# Reading the interface of a minibinder for a YaeQ family protein

The starting design is a 90-residue minibinder whose strands lie against a YaeQ family protein from Demequina.

Target: MSLRVARHPSETAAFLVTRVLAYCLEFREGLAFGAGIATTDEPAVIARDLTGAVTAWIEVGAPEADRLHHGSRLAEYTAVYTHRDPGKVLARWDGKRIHGREDIVLHAYDGAFVDDVAQRLERRNRLTVTVTERHLYVDFNGEALETQVTDHPLG

Starting design: MKRKFTTFSKQVGPNLWYLAIYVEYEEDGKKRRDAVLSLIYDASNPGKPIKVEQHRVEIDDGEIVITPRKMTFKSLEEINKYAEELEKEQ

In silico complex, binder last:
Amino acid sequence: MSLRVARHPSETAAFLVTRVLAYCLEFREGLAFGAGIATTDEPAVIARDLTGAVTAWIEVGAPEADRLHHGSRLAEYTAVYTHRDPGKVLARWDGKRIHGREDIVLHAYDGAFVDDVAQRLERRNRLTVTVTERHLYVDFNGEALETQVTDHPLG
Amino acid sequence: MKRKFTTFSKQVGPNLWYLAIYVEYEEDGKKRRDAVLSLIYDASNPGKPIKVEQHRVEIDDGEIVITPRKMTFKSLEEINKYAEELEKEQ
């Protein structure tokens, strides 16, 4: 079943690319785009079961600790995907209380990759995203690209 | 315009190969190429079925569409046959 959503007018191209790739990496039944940018009550990517209970809370970018704390209390699975420097993102959360912190992982893309794709978006874009063992192989408008995802536990 | 299908391979590790089938076509006066299939093949496990999980992503003005796709091949030979079938069907 396809995901079909309107683009959010306030979403940057880099955030959009990061969110799309996170969706592909985390793909599972009930996964959708959330209202993340528009409200504090939903993350950028969310999964729900058939009862409507949140099963995954997936943030994109460099969210405030309060968002992770909130999401982790609702969902058994909470994660963050970023195209920014993982060391700097982790530093935002130093000394902050985050529920289930030891079970949360920050996943970082190569920022240069995401920025390059974001800057080259045209009016119509086609990507084929293949996920193998946490590696991303992306064909962007006919150009074969590879990027790695690095994992950084919050600890 | 008639679609052209081509195969592509590139070694990306000691036993790892990026494999793709591209379709070439013309859209709005421009020549374009999309991957019909792309995967990483692990040559150290030649007897294992090759499972492909991919997403076709369309990012257009105002809309995003993401369509999941799963395929399984018994072998590289089956992938090559698939590429040949795509070429014949146009």

The binder's fourth strand pairs backbone to backbone with target N125, L127 and V129, and its fifth with target L3 and V5. From these strands, binder V57, I64 and I66 reach a hydrophobic surface that includes target L16, V20 and Y23. The second and third strands cover the target's sheet near Y137 and D139.

All structures and binding outcomes here are computed, and none comes from an experiment. Each mutant is built on and compared with the reference, the best design so far, initially the starting design.

## I59Q/P68V

Binder I59 bonds through its backbone to target N125, while P68 rests against target M1 and F27. The pair of changes is computed to be unfavorable. Q59 still pairs with target N125 and V68 adds a backbone bond to target M1, but binder I64, I66 and T67 each lose a contact. The fifth strand may sit less well, though neither change can be singled out.

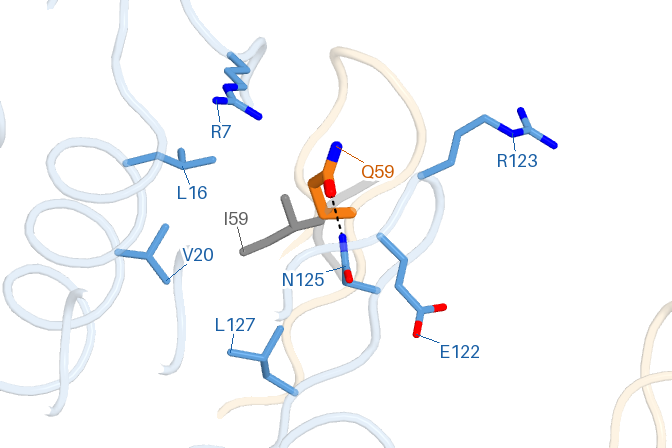
I59Q near target N125 and L127, with the old side chain in gray, the new one in orange and target residues in blue. Only one of the repeated predictions is pictured each time, with dashes for its possible hydrogen bonds; the text goes by what most predictions agree on, which may be fewer bonds.

## R33P/L39E

In the third strand, binder R33 hydrogen-bonds to the backbone of target G142, and L39 grazes target T130. The result is a large predicted loss. Proline, which has no amide hydrogen, touches target G142 without bonding to it, and E39 finds no lasting partner. Strand distortion by proline or a poorly placed new charge could be responsible.

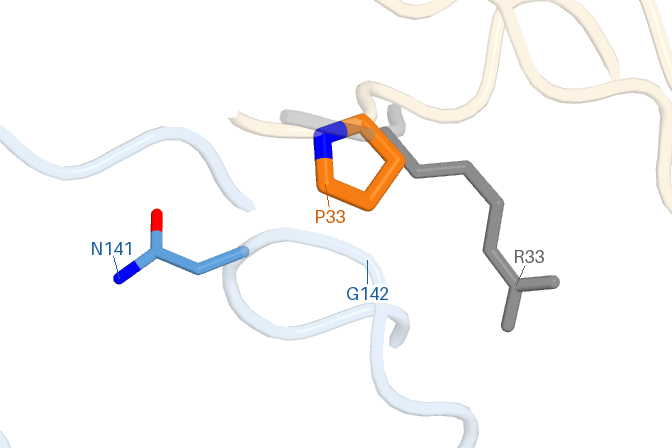
R33P beside target N141 and G142.

## V57A/P68A

Binder V57 nestles against target V20 and L127, and P68 meets target M1 and F27. Placing alanine at both is expected to reduce affinity. A68 keeps target F27 and gains a backbone bond to target M1, whereas A57 retains only its backbone pairing. Lost hydrophobic contact at binder position 57 is a likely cost.

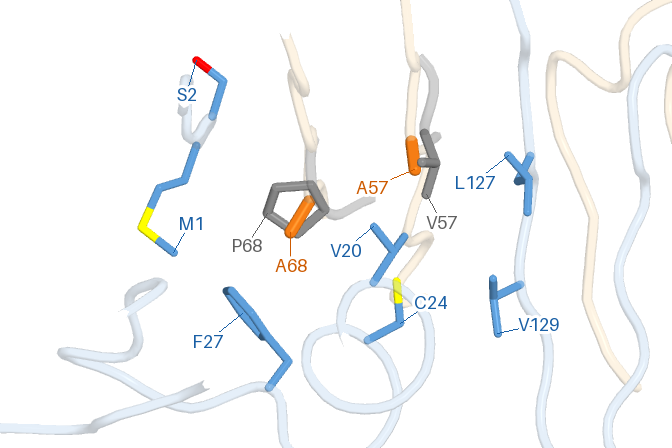
V57A/P68A with target V20, L127, M1 and F27.

## R32Y/V57E

Binder R32 forms a salt bridge with target E122, and V57 faces target V20 and L127. This mutant is predicted to be very harmful. It cannot be placed reliably on the target, so its contacts are unknown. Burying a carboxylate among nonpolar side chains is a plausible cause, and removing the salt bridge may add to it.

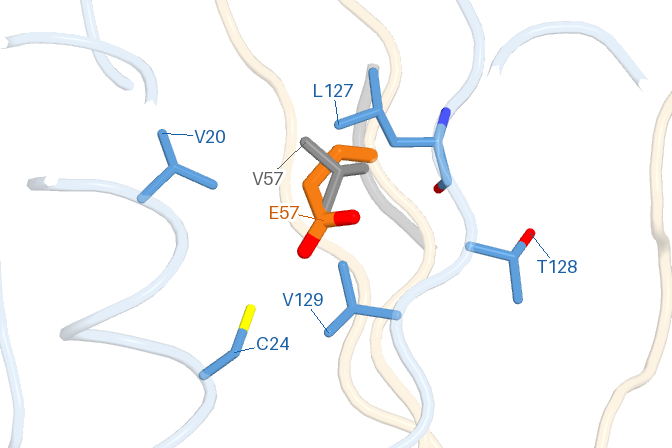
V57E with target V20, C24 and L127.

## Y22W/E63R

Binder Y22 hydrogen-bonds to target D139, and E63 pairs its charge with target R4. Together these changes are expected to hurt. W22 only brushes target D139, and R63 puts a positive charge next to target R4. Each replaces a complementary polar pairing, so both may contribute.

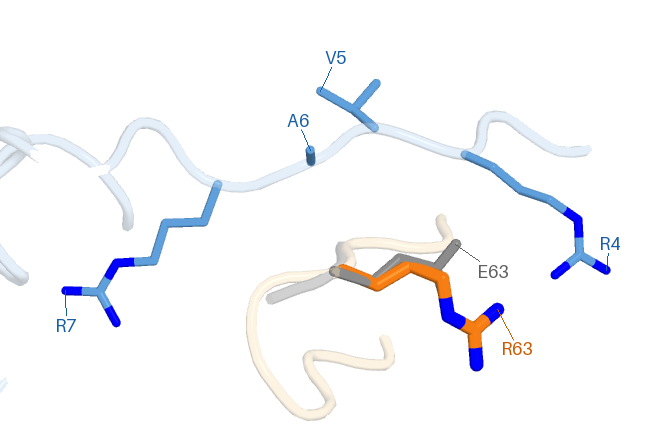
E63R near target R4, V5 and A6.

## E53D/V65P

Binder E53 lightly touches target V129, T130 and V131, while V65 leans on target R4. The combination is computed to be strongly unfavorable. D53 gains a backbone bond to target V131, but P65 makes little contact, and binder D61 and G62 lose their backbone bonds to target R123 and R7. Proline probably disturbs the fifth strand and the turn leading into it.

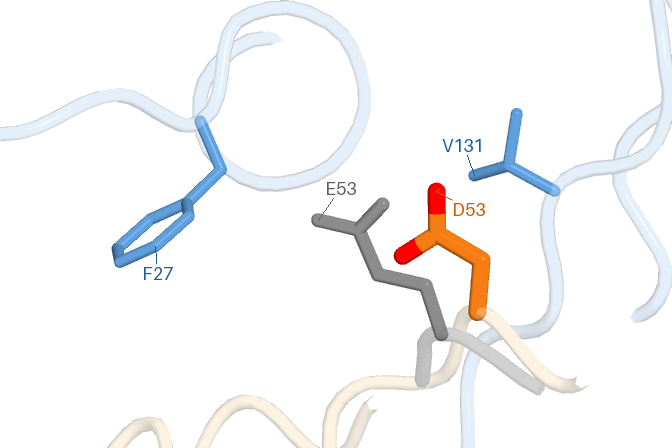
E53D beside target F27 and V131.

## A35Y/I64Q

Binder A35 sits against target D139 and bonds through its backbone to target T128; I64 contacts target V5, R7 and L16. A predicted loss follows. Y35 hydrogen-bonds to target D139 while binder Y22 loses hold of it, which suggests crowding. Q64 reaches target R19, but its polar amide may suit this largely nonpolar site less well than isoleucine.

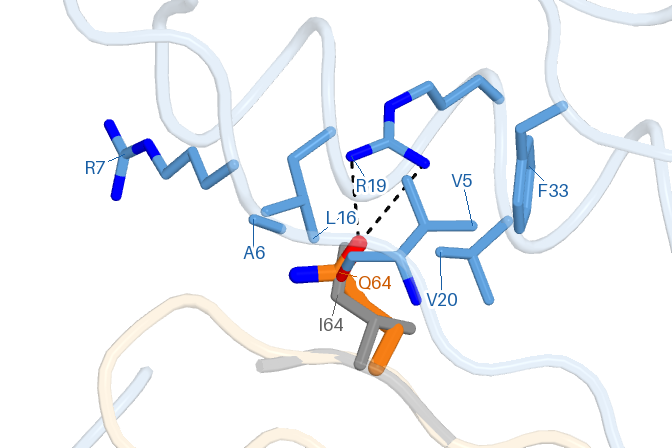
I64Q among target V5, L16 and R19.

## I64E/V65E

Binder I64 pairs with the backbone of target V5 and touches target L16, and V65 lies along target R4. Glutamate at both positions is predicted to be harmful. E65 hydrogen-bonds to target S2, and E64 forms a salt bridge with target R19 but gives up its strand pairing and hydrophobic contacts. The new polar bonds apparently do not repay that loss.

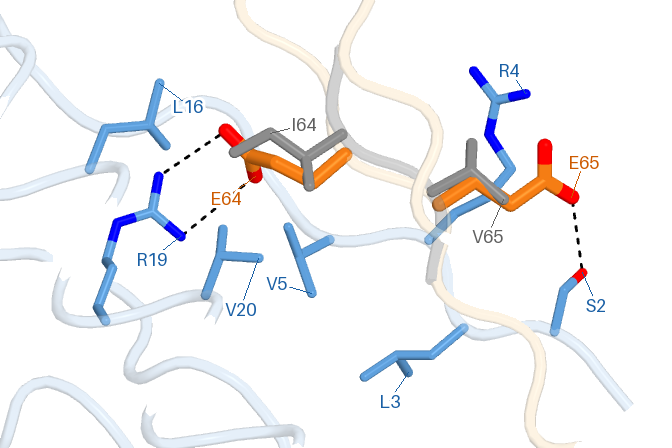
I64E/V65E with target S2, R4, V5 and R19.

## R33W/E63M

Binder R33 bonds to target G142, and E63 makes a salt bridge with target R4. Replacing both is predicted to be harmless, with no clear gain, so the reference stays. W33 shifts to target N141, and M63 lies along target R4, V5 and A6. The original polar links seem replaceable when other contacts take over.

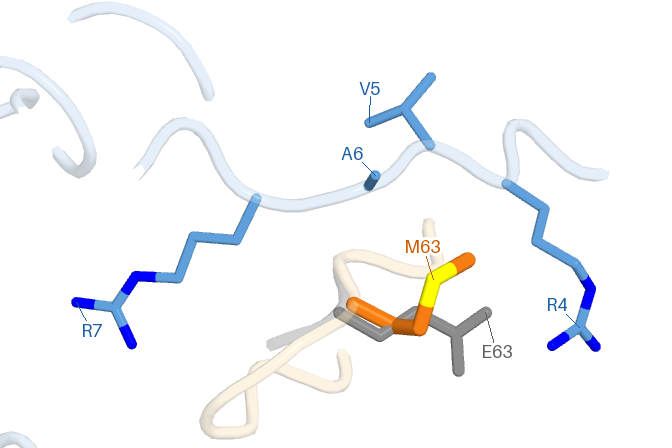
E63M alongside target R4, V5 and A6.

## A35R/E53W

Binder A35 lies by target T128 and D139, while E53 skims the target strand around T130. These changes are expected to reduce affinity. W53 engages target F27 and V131, and the backbone of R35 bonds to target E146 instead of T128. As with A35Y, binder Y22 loses target D139, suggesting that position 35 has little room.

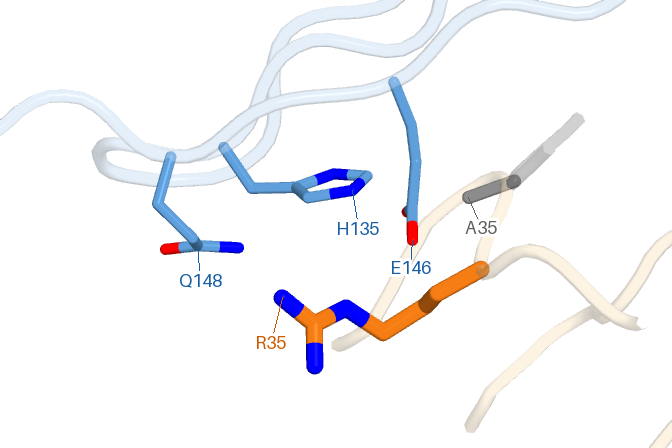
A35R near target H135, E146 and Q148, with the old binder laid onto the new pose.

## Q54R/D60E

Binder Q54 lies across target T128 and T130; D60 touches target R124 and forms a salt bridge with target R126. The mutant is expected to hurt considerably. R54 keeps only target T128, E60 turns to target R123 and R124, and binder Y18, D34 and I64 each lose a contact. Given the new salt bridges, the contacts do not readily explain so large an effect.

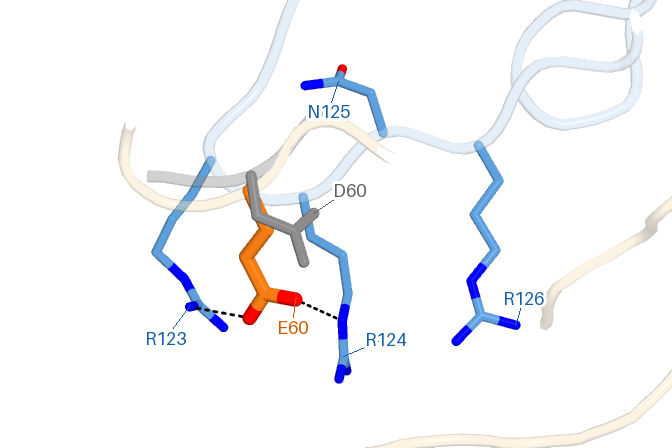
D60E among target R123, R124 and R126.

## K10R/Y22R

Binder K10, in the first strand, has no persistent target contact, and Y22 hydrogen-bonds to target D139. The outcome is a predicted gain, and this mutant becomes the reference. R10 hydrogen-bonds to the backbone of target A144, and R22 forms a salt bridge with target D139. Arginine's reach and charge probably suit both sites, but their shares cannot be separated.

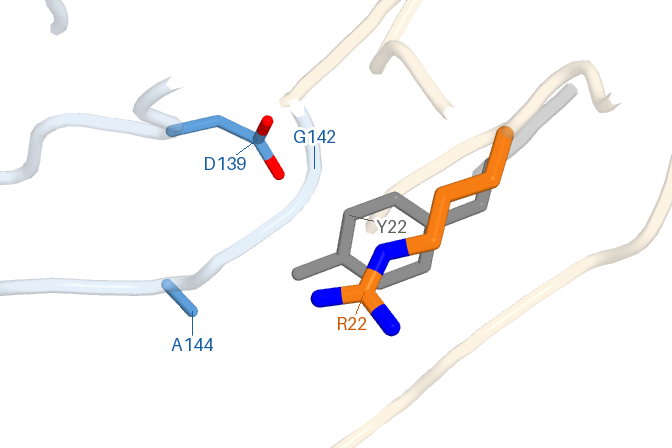
Y22R near target D139, G142 and A144.

## D60L/V65I

In the reference, now carrying K10R/Y22R, binder D60 contacts target R124 and R126, and V65 touches target R4. The changes are computed to be about neutral and are not kept. I65 still meets target R4, and L60 rests against target R123 and R124. Binder E58 takes over the salt bridge to target R126, which may offset the missing aspartate.

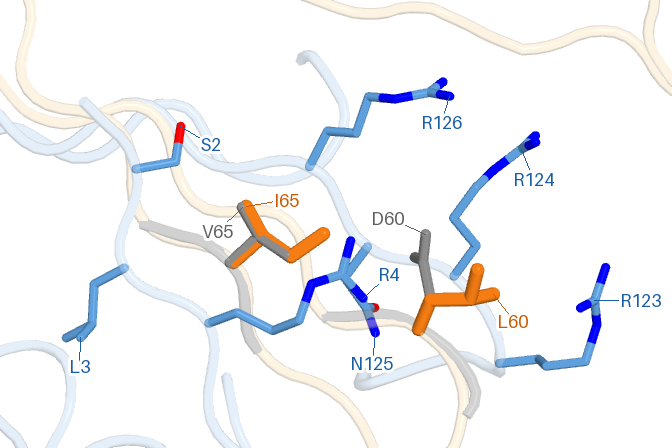
D60L/V65I with target R4, R123, R124 and R126.

## V65K/T72V

Binder V65 adjoins target R4, while T72, farther along the fifth strand, has no regular partner on the target. Predicted affinity is essentially unchanged, and the reference stands. K65 contacts target S2 and R4 despite the like charge. Its flexible side chain may supply enough contact to balance the repulsion, and V72 stays uninvolved.

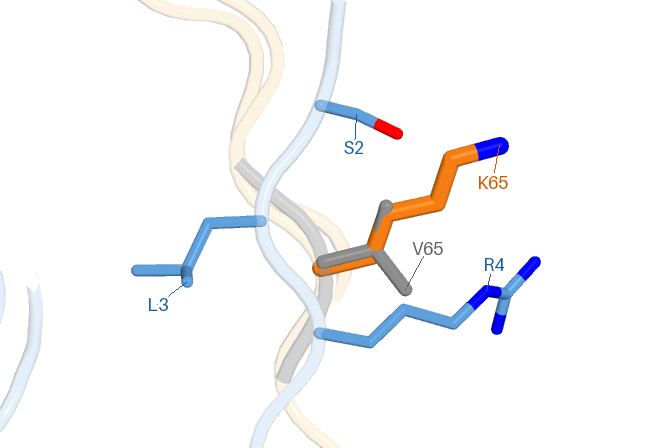
V65K beside target S2, L3 and R4.

## L16K/P68Y

The binder's own L16, in the second strand, makes no stable target contact, and in this reference P68 touches target F27. This pair is predicted to be helpful and is carried forward. K16 forms a salt bridge with target E133, while Y68 keeps target F27 and adds a backbone bond to target M1. Valine and alanine made that same bond in unfavorable mutants, so it does not guarantee a gain. The salt bridge, the aromatic ring or both may matter.

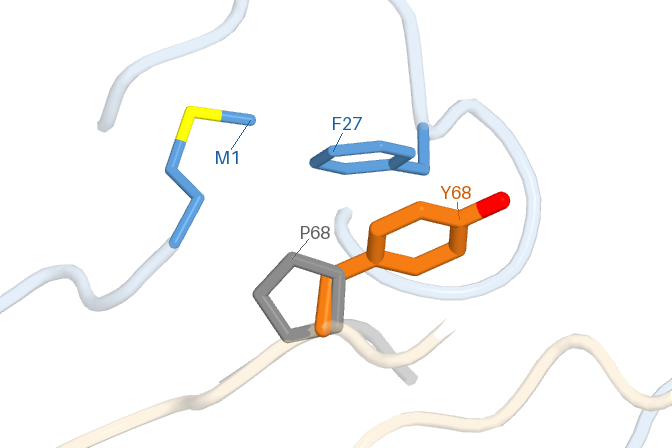
P68Y next to target M1 and F27.

## The design with K10R/L16K/Y22R/P68Y

The best design overall carries these four changes. It has a confidently modelled interface and is predicted to bind better than the starting design.

Final design: MKRKFTTFSRQVGPNKWYLAIRVEYEEDGKKRRDAVLSLIYDASNPGKPIKVEQHRVEIDDGEIVITYRKMTFKSLEEINKYAEELEKEQ

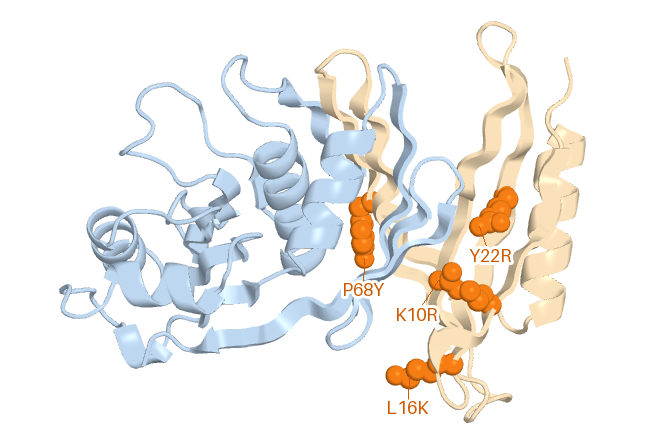
The final complex, with the target in pale blue, the binder in pale orange and the K10R/L16K/Y22R/P68Y side chains as orange spheres.

## What this target wants from a binder

The predictions favor intact backbone pairing along the binder's fourth and fifth strands, with hydrophobic side chains at 57, 64 and 66 against target L16, V20, Y23 and L127. Around that core they favor a small residue at binder position 35, and positive side chains at 16 and 22 facing target E133 and D139. Arginine at binder 10 reaches the backbone of target A144, and tyrosine at binder 68 lies against target F27. Because the changes came in pairs, each preference is an inference.

Binder positions 33, 60, 63 and 65 tolerate some variation. The predictions argue against proline at 33 or 65, a smaller or charged residue at 57, polar residues at 64, bulk at 35, arginine at 63 and the Q54R/D60E combination. They favor adding polar contacts at the edges while leaving the paired strands and hydrophobic core undisturbed.